# Designing a minibinder for adenosylcobinamide kinase

A tryptophan on a short helix is the landmark of this site on adenosylcobinamide kinase from Actinomycetota. Nearby lie a tyrosine-bearing helix and loops with acidic side chains and exposed backbone. Our starting point is a helical minibinder of 74 residues.

Target sequence: MDIRNSGKYIFLGGTRSGKSYLAEQAIATRHSQICYVATAPRAWISSDPDFAARVAEHQKRRGANWQTLELARPEDLYELIEKAQIPTLVDSVGGWIAHDDVFVPDFGRLEAAIRSCRAPLSFVAEEAGLAVHPKSQAARRYVDLLGQTNQAIAKCVDRVFFVAAGTATELFTPKFMEEGQ

Starting binder: MIDFKKMSKEELKAYLEKQAKNPLEGEAEEEFYALLRDEENIKIIRDYFSQDELDEIAENNIKLAAFFKQFIYQ

All structures here are computer models, and every effect on binding is predicted from them rather than measured. Each variant is made from, and compared with, the best design so far, called the current lead. Swaps always refer to binder residues.

## The loop before binder helix 5

Binder Glu59 rests against the target's Ser136 and hydrogen-bonds to the backbone of Gln137 and Ala138. What happens when Glu59Asp shortens it by one carbon?

Predicted binding is essentially unchanged, and the lead stays. Asp59 still touches Ser136 and bonds to the same stretch of backbone. Exposed backbone NH groups at the start of a helix welcome a carboxylate, and either acid apparently reaches them.

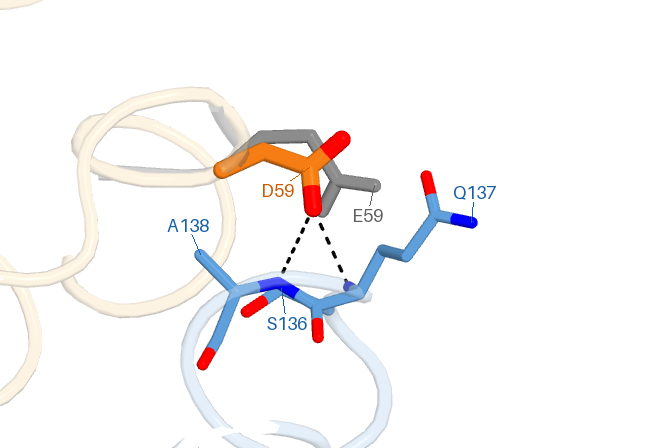
Glu59Asp beside target Ser136, Gln137 and Ala138, with the old side chain gray, the new one orange and target residues blue. The close-ups each come from a single predicted structure, whose polar contacts are dashed; the text follows the consensus of the predictions, so the two can differ.

What about Ala58Arg + Glu59Asp + Ile62Tyr + Phe71Ile? Besides the Glu59 contacts, Ala58 grazes target Ala138, Ile62 sits against target Asp101, Arg141 and Tyr142, and Phe71 leans on target Trp44.

This variant is expected to be a weaker binder, and its position on the target is too uncertain to read contacts from. Since Glu59Asp alone was neutral, suspicion falls on the others: Arg58 or Tyr62 may be too bulky, or Ile71 a poor substitute for an aromatic ring.

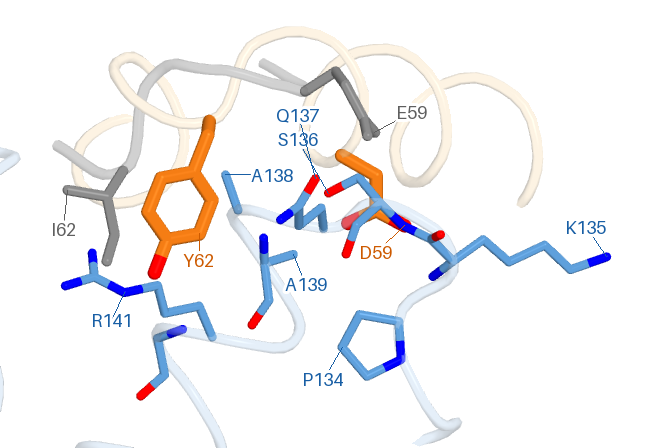
Ile62Tyr and Glu59Asp, superimposed on the lead's pose, near target Ser136, Ala138, Arg141 and Tyr142.

## Helix 5 against the tryptophan

Binder Ala66 nestles against the target's Trp44 and Tyr142, while Gln74, at the chain's end, touches target Thr15. How does Ala66Ser + Gln74Asn fare?

The modelled interaction gets weaker, with no dependable placement of the binder. A hydroxyl may be unwelcome in the tight space beside two aromatic rings, though the shorter Asn74 could also be responsible.

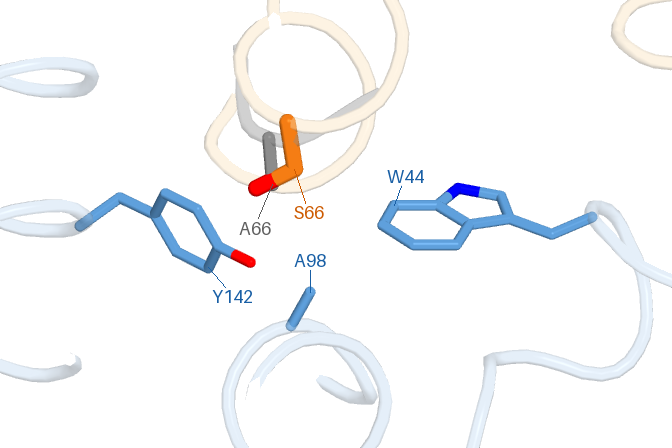
Ala66Ser, superimposed on the lead's pose, with target Trp44, Ala98 and Tyr142.

Binder Lys63 lies along target Pro41 and Trp44, and its backbone bonds to target Asp101. What does an aromatic ring do here, in Lys63Tyr?

The swap is predicted to impair binding, and the model no longer settles on a clear arrangement. A flexible chain can probably follow this surface in a way that a broad, rigid ring cannot.

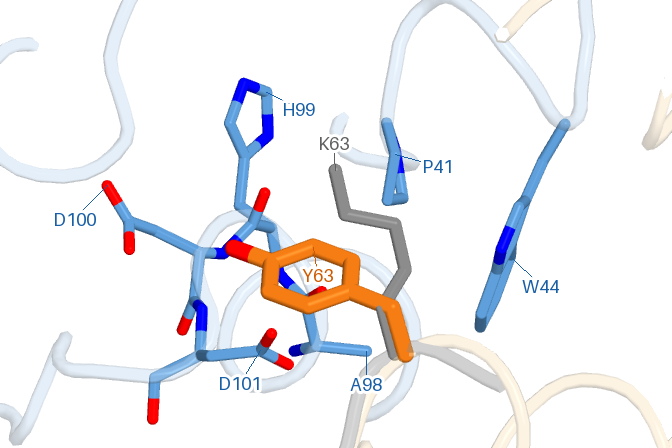
Lys63Tyr, superimposed on the lead's pose, among target Pro41, Trp44, His99 and Asp101.

## Helix 2 and the tryptophan's neighbors

Binder Tyr33 covers target Ala43 and Trp44. What follows when Tyr33Phe removes its hydroxyl?

Predicted binding hardly moves, so tyrosine stays. Phe33 covers the same residues, and binder Arg37 picks up a contact with target Ser47. The ring seems to do the work without the hydroxyl.

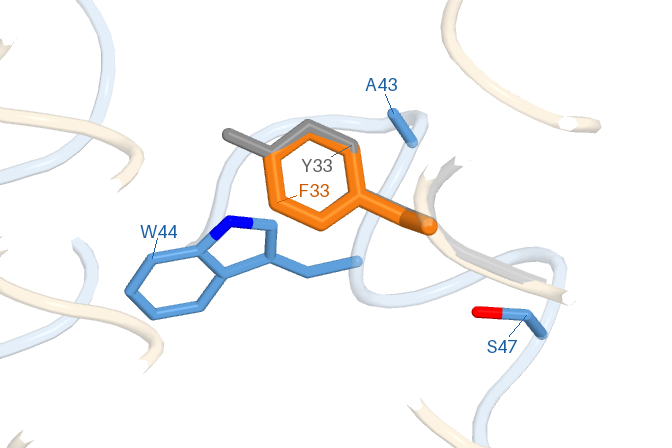
Tyr33Phe with target Ala43, Trp44 and Ser47.

Next to Tyr33, binder Glu30 touches target Ala43 and Ser46. Elsewhere, Glu59 holds the target backbone, and Gln70 meets target Trp44 and Glu126 while bonding to Tyr142. How does the design respond to Glu30Phe + Tyr33His + Glu59Lys + Gln70Asn?

The combination is expected to hurt, and it yields no trustworthy pose. Lysine cannot accept hydrogen bonds as the acid at 59 does, and histidine offers a smaller, more polar ring at 33. Either is a plausible cause, but no swap is isolated.

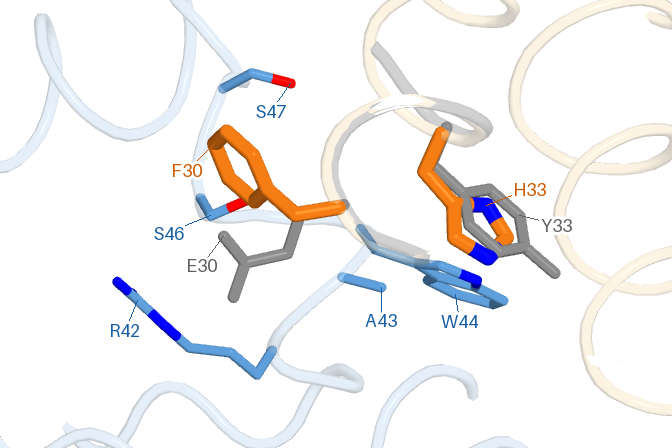
Glu30Phe and Tyr33His, superimposed on the lead's pose, near target Arg42, Ala43, Trp44 and Ser46.

Binder Glu29 rests on target Ala43, and Gln51 only brushes target Val132. What comes of Glu29Lys + Gln51Met?

Predicted binding is reduced, and the binder's placement becomes unclear. Lys29 might be repelled by the target's nearby Arg42, but that is a guess, and the old contacts explain little.

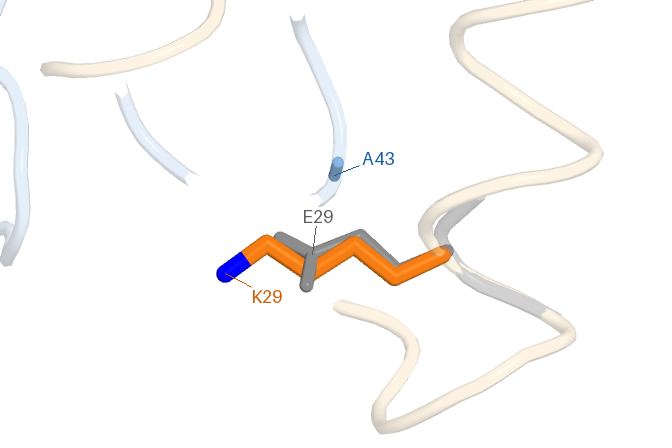
Glu29Lys, superimposed on the lead's pose, next to target Ala43.

## Helix 5 along the tyrosine

Binder Ala66 sits against target Trp44 and Tyr142, and Lys69 skims target Thr15, Val132, Pro134 and Val143. Where does Ala66Gly + Lys69Arg take the design?

The modelled interaction gets stronger, and this variant becomes the current lead. Arg69 lies against Pro134 and Val143, while Gly66 only grazes the rings. Binder Asp55 gains a contact with target Ala139 as Ala65 loses one. Arginine's broad, flat tip may cover the surface better, and glycine may relieve crowding, which would fit the earlier serine result. The credit belongs to the pair.

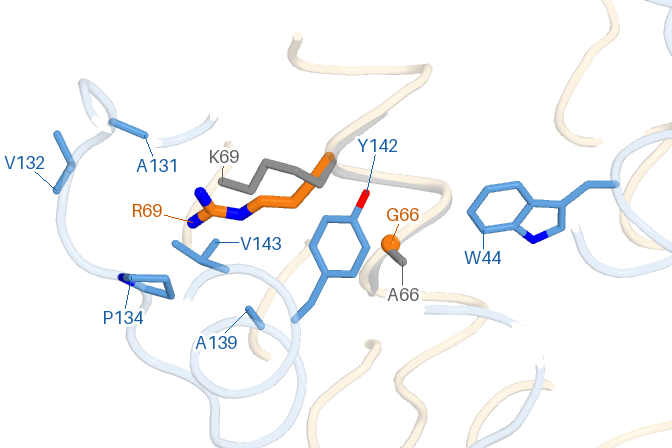
Lys69Arg and Ala66Gly with target Trp44, Pro134, Tyr142 and Val143.

In this lead, Lys63 still meets target Pro41, Trp44 and Asp101, while Ala65 touches target Ala138. What is the effect of Lys63Gln + Ala65Val?

The pair is expected to hurt and is set aside. Val65 reaches further, to target Ala139 and Tyr142, and binder Ile62 touches target Asp100, but Gln63 lacks the backbone bond to Asp101. Binder Glu59 loses its hold on target Ser136 and Gln137, and Asp52 leaves target Lys135. These polar losses may outweigh the added packing.

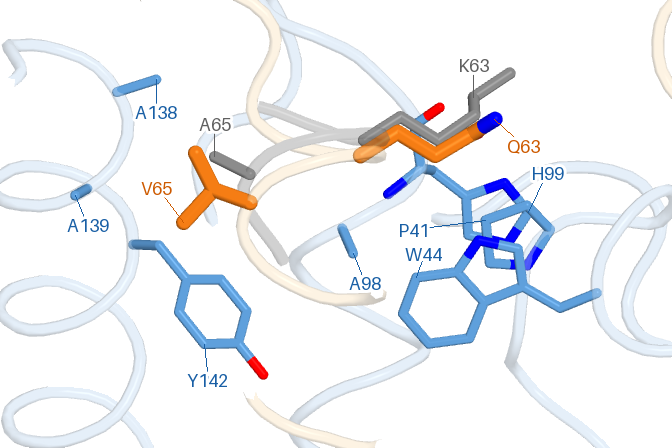
Lys63Gln and Ala65Val with target Pro41, Trp44, Ala138 and Tyr142.

Binder Glu29 touches target Ala43, and Gln70 lies against target Trp44 while bonding to Glu126 and Tyr142. What if they change along with that same pair, in Glu29Ala + Lys63Gln + Ala65Val + Gln70Ile?

This variant is expected to be a stronger binder, and all four swaps are carried forward. Ile70 gives up the side-chain hydrogen bonds and fits against target Trp44, Gly94 and Glu126. Val65 again reaches Ala139 and Tyr142, while Gln63 now keeps the Asp101 bond and also bonds to the backbone of target His99. Ala29 scarcely reaches Ala43, and binder Glu30 loses a salt bridge to target Arg42.

Adding Glu29Ala and Gln70Ile reverses the previous result. A nonpolar side chain beside the tryptophan is the more appealing explanation, but those two swaps were not separated.

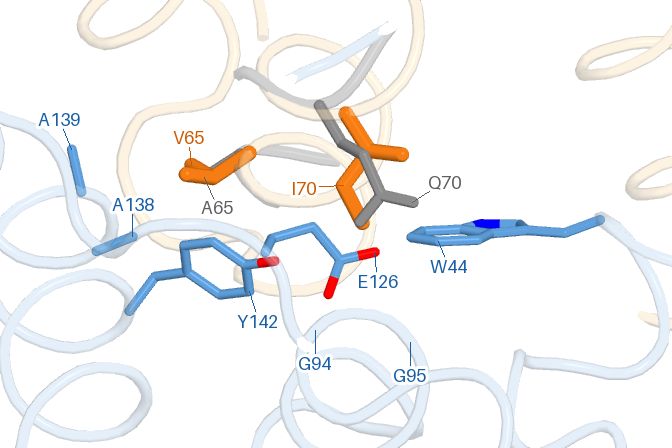
Gln70Ile and Ala65Val with target Trp44, Gly94, Glu126, Ala138 and Tyr142.

## The turn facing the target's aspartate

Binder Asn61, just before helix 5, makes only glancing contact with target Asp101 and Ala138. What does Asn61Ser change?

The swap is predicted to improve binding and joins the lead. Ser61 hydrogen-bonds to Asp101, so its short hydroxyl seems better placed for that carboxylate than the amide was. Nearby, binder Ile62 trades packing on Asp101 for target Ala138, and Gln63 adds a bond to the backbone of target Ala98. Binder Arg37 lets go of target Ser47.

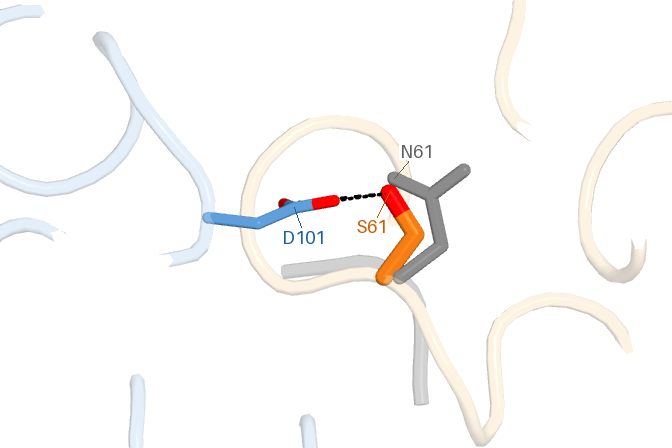
Asn61Ser next to target Asp101.

Binder Asn60 also just brushes target Asp101 and Ala138, while Gln51 now has no lasting contact. Does Gln51Asn + Asn60Gly matter?

Predicted binding is improved, and both swaps are kept. Neither residue gains a contact, though neighboring Glu59 adds a bond to the backbone of target Ala138. Glycine can take backbone angles that most residues cannot, so it may let the loop settle. A contribution from Asn51 remains possible.

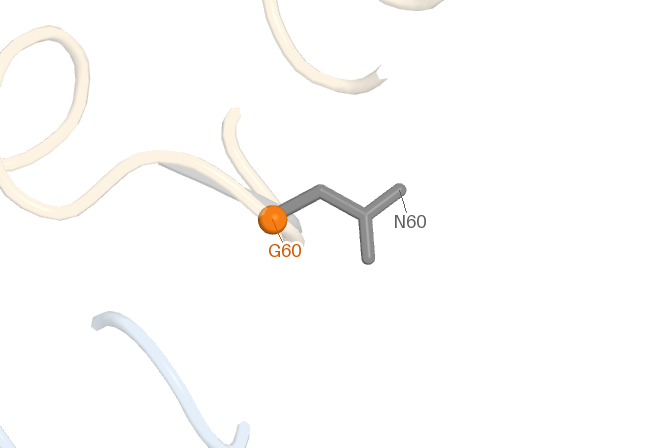
Asn60Gly, with no target residue close enough to be drawn.

## The flanks and rim of the site

Binder Ala58 lightly touches target Ala138, and Phe67 lies against target Trp44. What happens with Ala58Val + Phe67Glu?

The modelled interaction gets much weaker, with no reliable pose. Putting a charge where a ring covered the tryptophan is the likeliest cause. Val58 may also crowd its surroundings, as was suspected of Arg58.

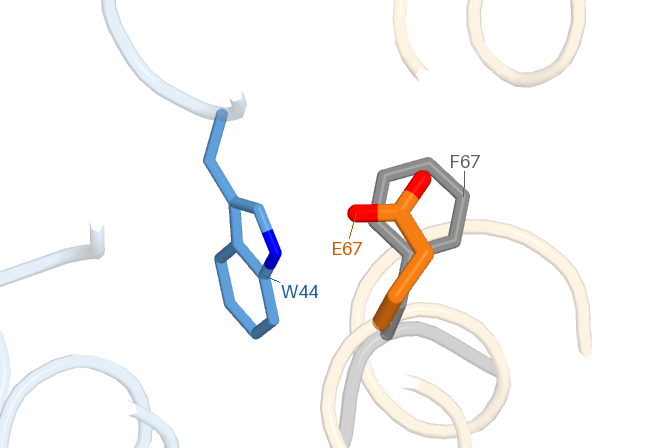
Phe67Glu beside target Trp44.

Binder Phe4 stays clear of the target, while Glu59 now bonds to target Ser136 and the backbone of Gln137 and Ala138. How does Phe4Ile + Glu59Asp compare?

Predicted binding is about the same, and the lead stands. Ile4 is also out of contact. Asp59 touches Ser136 and keeps the backbone bonds, again suggesting that the carboxylate matters more than its reach.

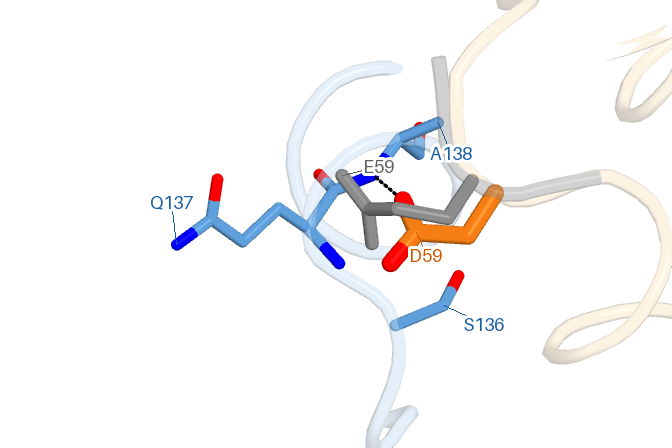
Glu59Asp with target Ser136, Gln137 and Ala138.

Tyr33 still covers target Ala43 and Trp44, and Gly60 lies at the edge of target Asp101 and Ala138. What if both grow, in Tyr33Trp + Gly60Ile?

This variant is expected to be a far weaker binder. Trp33 touches the same residues, but binder Arg37 loses its bond to the Trp44 backbone and Glu30 leaves target Ser46. Ile60 only skims Ala138, and Glu59 loses its bond to target Gln137. New contacts from binder Asp52 and Glu56 to target Lys135 evidently do not compensate. The larger ring may displace its neighbors, the branched isoleucine may strain the loop, or both.

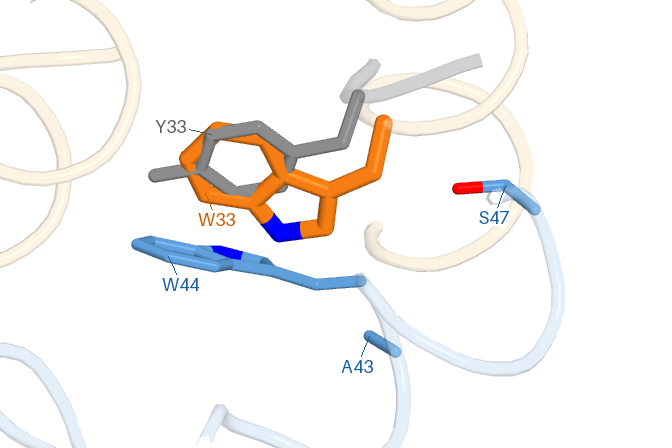
Tyr33Trp with target Ala43, Trp44 and Ser47.

Binder Glu27, on helix 2, makes no consistent contact with the target. What does reversing its charge with Glu27Lys do?

Predicted binding is effectively unchanged, and the swap is not kept. Lys27 also stays away from the target, which probably explains the indifference, although binder Ile62 loses its contact with target Ala138.

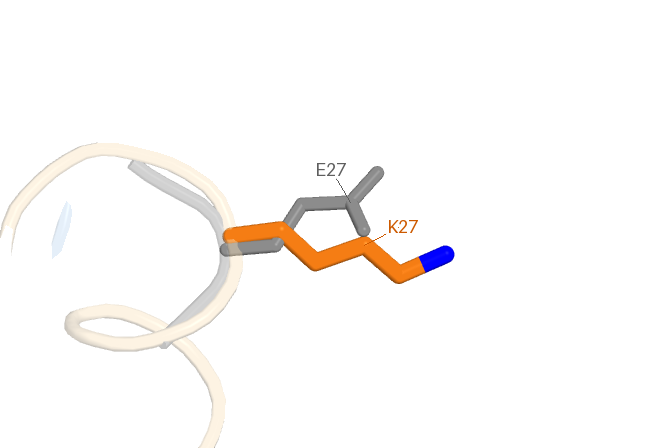
Glu27Lys, with no target residue close enough to be drawn.

## What the target wants

The best design carries Glu29Ala + Gln51Asn + Asn60Gly + Asn61Ser + Lys63Gln + Ala65Val + Ala66Gly + Lys69Arg + Gln70Ile. It is expected to be a much stronger binder than the start, and its interface is modelled with confidence.

Final binder: MIDFKKMSKEELKAYLEKQAKNPLEGEAAEEFYALLRDEENIKIIRDYFSNDELDEIAEGSIQLVGFFRIFIYQ

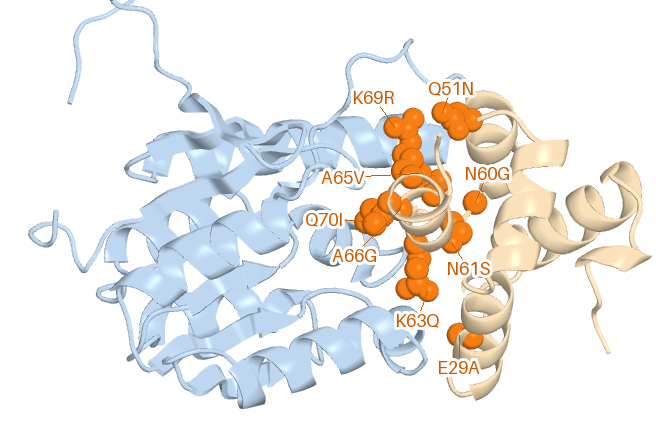
The whole final complex, with the target pale blue, the binder pale orange and side chains that differ from the start as orange spheres.

The predictions favor surrounding the target's Trp44 with mostly nonpolar side chains: tyrosine or phenylalanine at binder position 33, phenylalanine at 67 and 71, and isoleucine at 70. Binder Arg37 secures this patch by bonding to the Trp44 backbone and forming a salt bridge with target Asp48. Against target Tyr142, the best model places Ile62, Val65 and Arg69, with tiny Gly66 nearby. Several of these choices arrived in groups, and Gln63 with Val65 was favored only in company with Ala29 and Ile70.

For the polar contacts, the predictions favor either acid at binder position 59 for the backbone of target Gln137 and Ala138, and serine at 61 for target Asp101. Glycine appears to suit position 60, and a slender glutamine at 63 can reach the backbone of target Ala98 and His99.

The clearest thing to avoid is tyrosine at binder position 63. On the weaker evidence of combined swaps, the predictions also disfavor bulk at 58, 60, 62 and 66, histidine or tryptophan at 33, lysine at 29 or 59, and an acid at 67 against the tryptophan.